# Fitting a nanobody to the helices of a cation transport regulator

A glycine lies within one helix of our target, a bacterial cation transport regulator. Having no side chain, it lets a binder come close to the helix backbone, amid a patch of valines and alanine.

Target sequence: MPYKTIKDLPEGVQHVLPHHAQEIYRAAYNNAHSQYFKKDTRRDPEDSLEEICHRVAWGAVKVVYRKNAQGKWVEK

Starting nanobody (VHH): DVQLVESGGGLVQPGGSLRLSCAASESIISISMMAWYRQGPGEQRELVAVILTDGTALYADSVKGRFTISRDNAKNMVYLLMSNLRPEDTAVYYCNRFQMRPWGQGTQVTVSS

Numbering runs sequentially along each chain and follows no antibody scheme. The glycine is target Gly59, and the site extends to target Asn31, where binder Ile31 and Met33 of CDR1 start out making backbone hydrogen bonds.

All structures and binding effects here are computed, not measured, and may be mistaken. Each variant is made from the incumbent, the best design so far, and compared with it.

## 1. R101N

Binder Arg101, in CDR3, lies near another positive charge, target Arg43. With R101N present, the binder's hold is predicted to stay about the same.

Asn101 only grazes Arg43. Removing the like charge apparently buys little, and the starting design remains the incumbent.

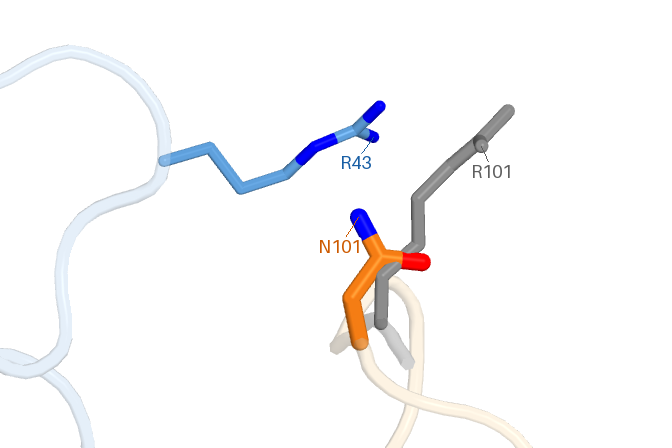
R101N beside target Arg43, with the old side chain gray, the new one orange and target residues blue. Only one of the repeated predictions is pictured each time, with dashes for its possible hydrogen bonds; the discussion ignores those that don't recur across predictions.

## 2. D54A

The replacement D54A trims a CDR2 aspartate that brushes target Ala27. The predicted outcome for binding is essentially no change.

Ala54 has no steady contact with the target, which suggests that the carboxylate contributes little in this design. The incumbent stays.

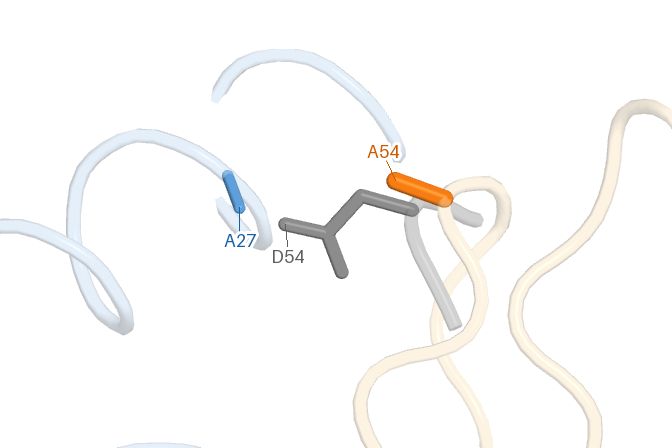
D54A beside target Ala27.

## 3. Q99V

Binder Gln99, in CDR3, rests against target Val56. The computed effect of Q99V is strongly unfavorable for binding.

The variant cannot be placed reliably on the target and is dropped. Valine is short and branches near the backbone, so it may lack the reach of glutamine.

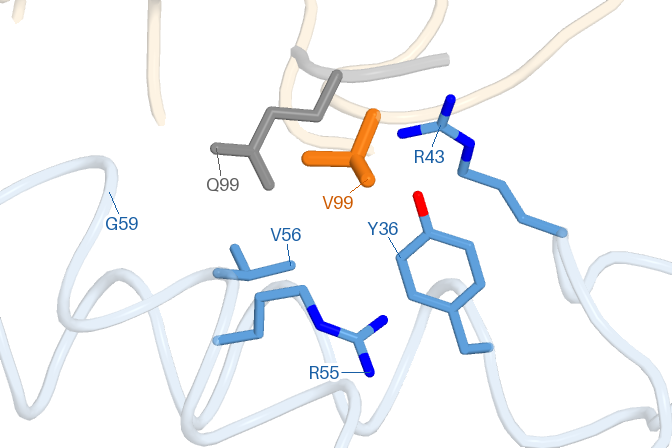
Q99V with target Tyr36, Arg43, Arg55, Val56 and Gly59.

## 4. V50G

Binder Val50, in CDR2, makes only glancing contact with target Val63. V50G is a predicted loss for binding.

No dependable complex emerges, and Val50 stays. Glycine removes bulk and frees the backbone, so the valine may matter chiefly as support for the binder's own surface.

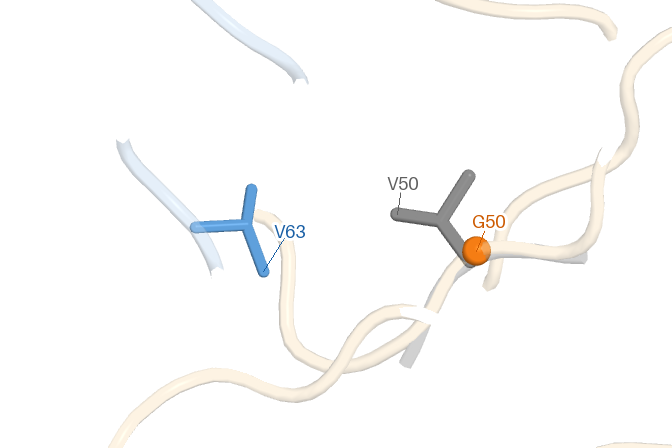
V50G beside target Val63.

## 5. F98N and R101N

In CDR3, binder Phe98 covers target Val56, Gly59 and Ala60, while Arg101 sits near target Arg43. Together, F98N and R101N are predicted to be highly unfavorable for binding.

The bound arrangement becomes uncertain, and neither replacement is kept. Since R101N alone is neutral, F98N is the likely cause: a small polar amide is a poor substitute for a flat ring over the glycine patch.

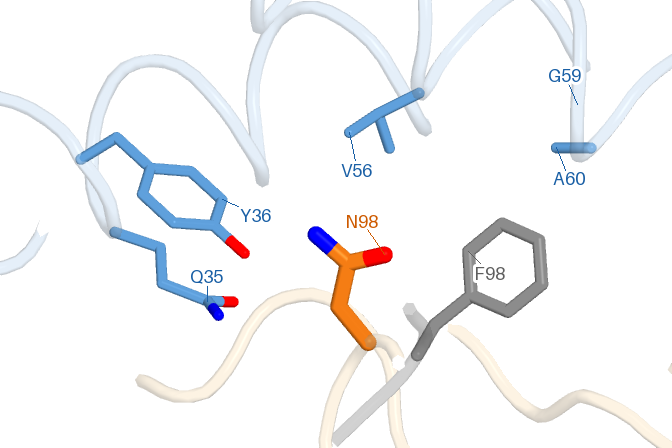
F98N, laid onto the earlier design's pose, with target Val56, Gly59 and Ala60 among its neighbors.

## 6. L58V

Binder Leu58, in CDR2, nestles among target Ile24, Ala60, Val63 and Val64. The L58V variant is predicted to bind far worse.

It finds no convincing position and is discarded. Valine is still hydrophobic but is one carbon smaller, probably too short to fill this nonpolar cluster.

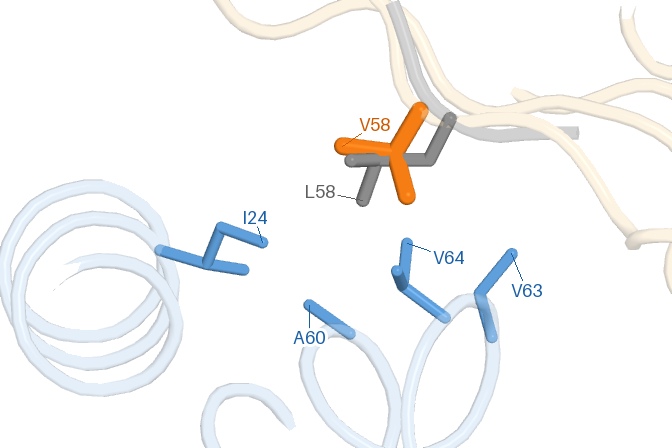
L58V with target Ile24, Ala60, Val63 and Val64.

## 7. L58F and R97S

Here binder Leu58 grows to phenylalanine at the same cluster, and CDR3 Arg97, which skims target Gln35, shrinks to serine. Provided both replacements are present, the binder's hold is expected to loosen greatly.

The model is too uncertain to supply new contacts, and the incumbent stands. A rigid ring may not fit where leucine does, although R97S could share the blame.

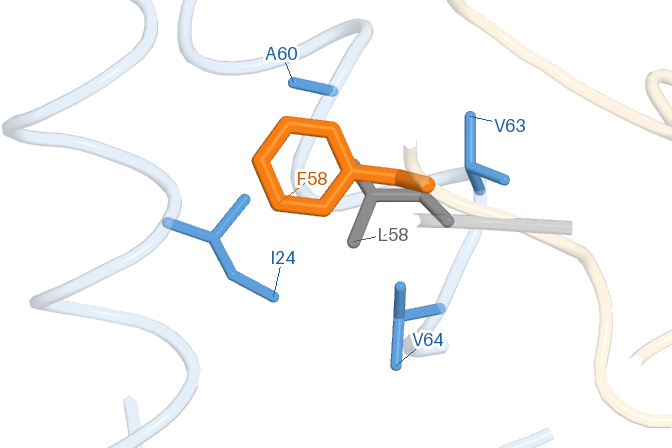
L58F with target Ile24, Ala60, Val63 and Val64.

## 8. L52R and D54H

Two changes are made to CDR2: L52R, where leucine lightly touches target Ile24 and Ala27, and D54H, also beside Ala27. The predicted outcome is a steep decline in binding.

No trustworthy pose results, and both are set aside. Arginine may bring an unpaired charge against nonpolar surface, but its effect cannot be separated from that of histidine.

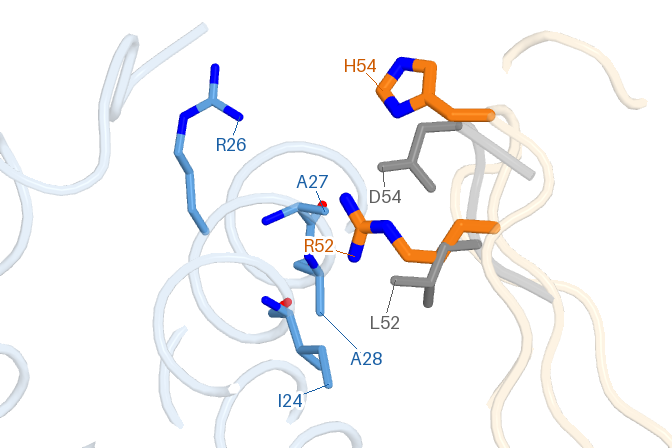
L52R and D54H, laid onto the earlier design's pose, with target Ile24, Arg26, Ala27 and Ala28.

## 9. S32G and L52K

Binder Ser32, in CDR1, grazes target Asn31 and Gln35, as Leu52 does target Ile24 and Ala27. The modelled effect of S32G with L52K is strongly unfavorable for binding.

The binder's placement is unresolved, and the pair is dropped. Positive charge at position 52 is again a suspect, though glycine could also loosen CDR1.

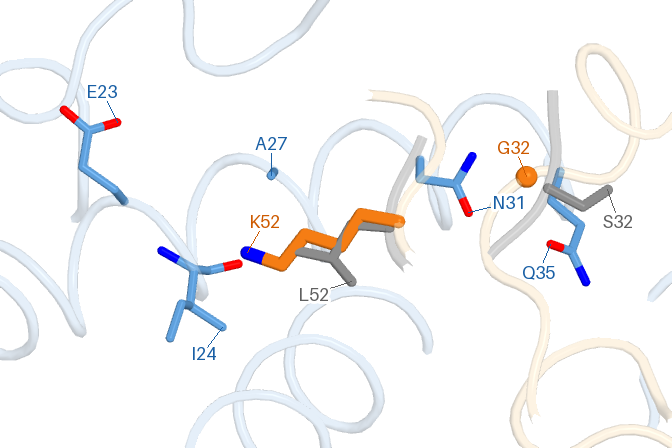
S32G and L52K, laid onto the earlier design's pose, with target Glu23, Ile24, Ala27, Asn31 and Gln35.

## 10. D54N

Binder Asp54, marginally in contact with target Ala27, becomes its uncharged amide counterpart. D54N is predicted to be roughly binding-neutral.

Asn54 keeps the same faint contact, again suggesting that the charge is dispensable in this design. The incumbent is unchanged.

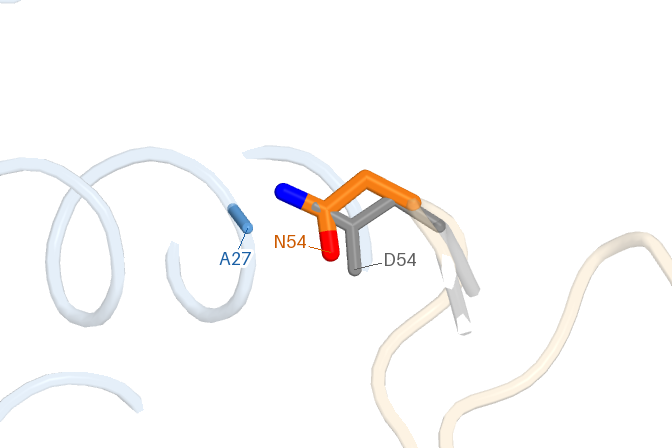
D54N beside target Ala27.

## 11. D54M and Q99E

Binder Asp54 borders target Ala27, and binder Gln99 leans on target Val56. D54M with Q99E is computed to be very unfavorable for binding.

The variant has no well-defined pose and is not kept. Position 54 has tolerated two replacements, so suspicion falls on Q99E, whose charge would be costly to bury against valine. Neither is tested alone, however.

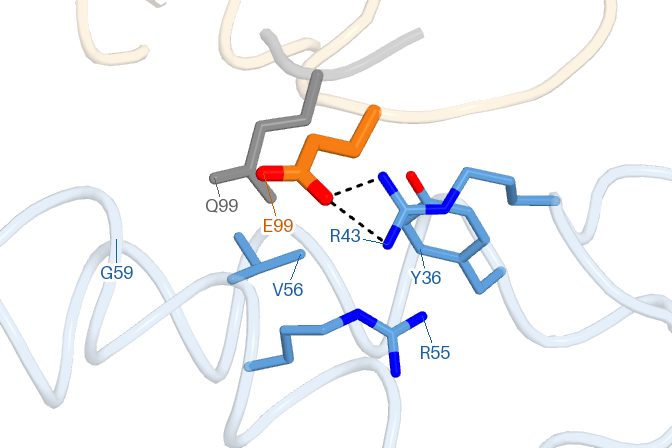
Q99E with target Tyr36, Arg43, Arg55, Val56 and Gly59.

## 12. L52F and Q99M

Binder Leu52 scarcely reaches target Ile24 and Ala27, while Gln99 lies against target Val56. The variant with L52F and Q99M is predicted to bind better, and it becomes the incumbent.

Phe52 now packs against target Ala27 and Ala28, and Met99 stretches across target Arg55, Val56 and Gly59. The small alanines plausibly leave room for a broad ring, while methionine offers glutamine's reach with a nonpolar end. Either replacement, or both, may supply the gain.

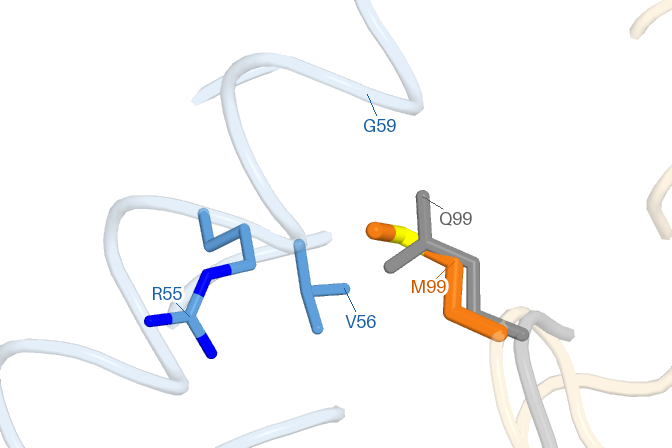
Q99M with target Arg55, Val56 and Gly59.

## 13. F52I and R101H

In the new incumbent, Phe52 covers target Ala27 and Ala28, and Arg101 presses against target Arg43 despite their like charges. With F52I and R101H present, the binder's hold is predicted to loosen.

Ile52 retains Ala27 but loses Ala28, and His101 makes no lasting target contact. Lost packing at either position could explain the decline, and Phe52 and Arg101 both stay.

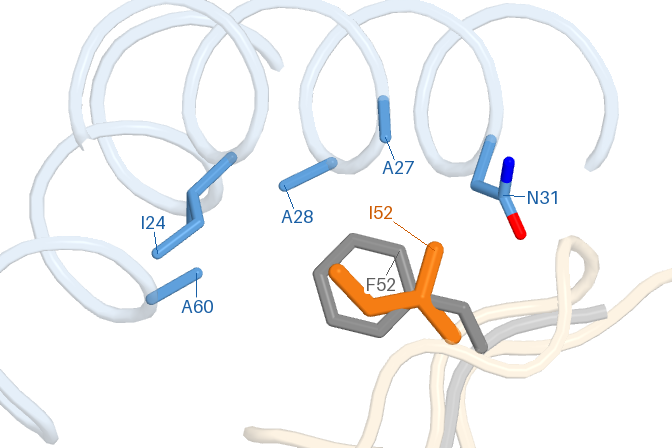
F52I with target Ile24, Ala27, Ala28, Asn31 and Ala60.

## 14. D54S

The replacement D54S alters a CDR2 residue that now has no steady contact with the target. The predicted outcome for binding is a large decline.

The complex cannot be modelled with confidence, so Asp54 is retained. The contacts do not explain this result. Alanine and asparagine are tolerated in the starting design, but that tolerance may not carry over once Phe52 and Met99 are present.

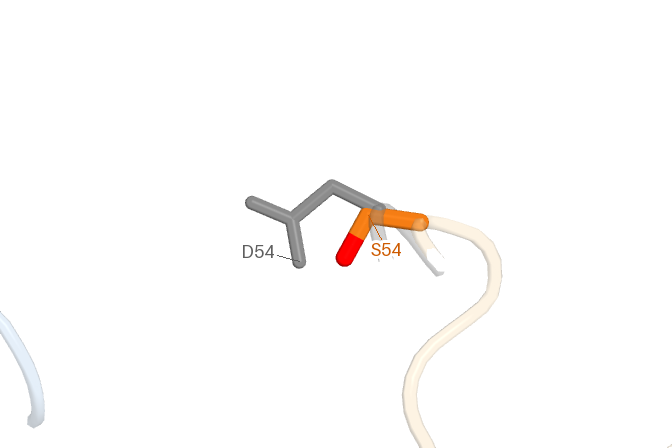
D54S, with no target residue close enough to be drawn.

## 15. R97Y

Binder Arg97, in CDR3, just reaches target Gln35. The computed effect of R97Y is favorable for binding, and this variant becomes the incumbent.

Tyr97 touches Gln35 only lightly too, but binder Ser32 now settles against that glutamine. The benefit may therefore be indirect, with the ring or the loss of charge helping CDR1 to seat.

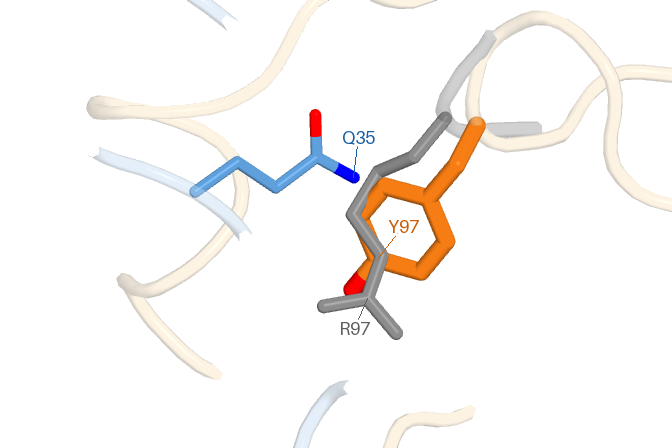
R97Y beside target Gln35.

## 16. L58K

Binder Leu58 still sits among target Ile24, Ala60, Val63 and Val64. L58K is predicted to be a large loss for binding.

No reliable pose is found, and leucine stays. Lysine would probably have to shed water from its charged tip in a cluster that offers no countercharge.

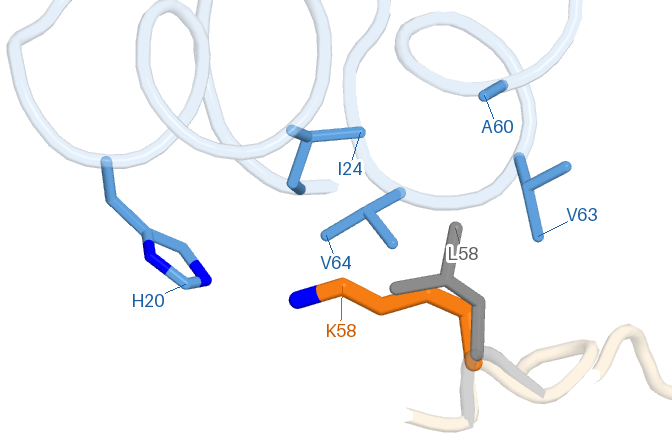
L58K, laid onto the earlier design's pose, with target His20, Ile24, Ala60, Val63 and Val64.

## The final design and what the target asks for

The best design is variant 15, which carries L52F, R97Y and Q99M. It is predicted to bind far better than the start, and its interface is modelled with confidence.

Final sequence: DVQLVESGGGLVQPGGSLRLSCAASESIISISMMAWYRQGPGEQRELVAVIFTDGTALYADSVKGRFTISRDNAKNMVYLLMSNLRPEDTAVYYCNYFMMRPWGQGTQVTVSS

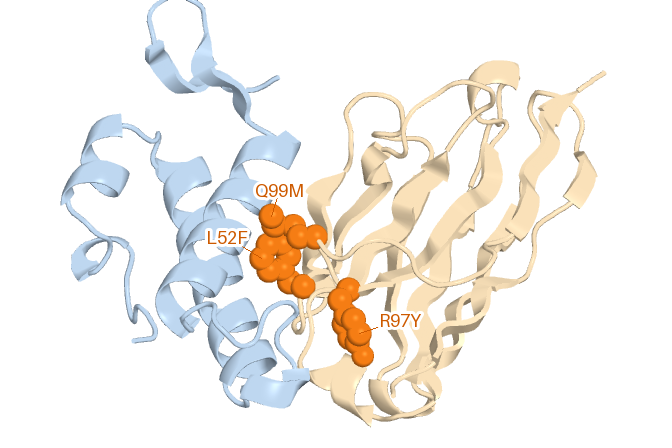
The final complex, with the target pale blue, the binder pale orange and the side chains that differ from the start as orange spheres.

The predictions favor closely fitted nonpolar side chains on the target's helices. Binder position 58 prefers leucine against target Ile24, Ala60, Val63 and Val64, since variants carrying a smaller, an aromatic or a charged residue there all fare far worse. The patch around target Gly59 suits an aromatic ring at binder position 98 and a long, uncharged side chain at 99. Target Ala27 and Ala28 appear to suit binder Phe52, though its benefit is seen only together with Met99. Tyrosine is favored over arginine at binder position 97 despite little direct contact.

Polar contacts complete the modelled interface, with hydrogen bonds from binder Thr53 to target Asn31 and a backbone hydrogen bond between binder Met33 and target Gln35. Framework Leu47 and Asp61 rest on target Val63 and Lys76, respectively. None of these binder positions is varied, so their preferences remain open.

The predictions argue against shortening binder residues 50, 58 or 99, making 98 small and polar, or placing a charge at 58. Less certainly, they also disfavor positive charge at 52 and negative charge at 99. With Phe52 and Met99 in place, they favor keeping Asp54 over serine, even though it makes no steady contact with the target.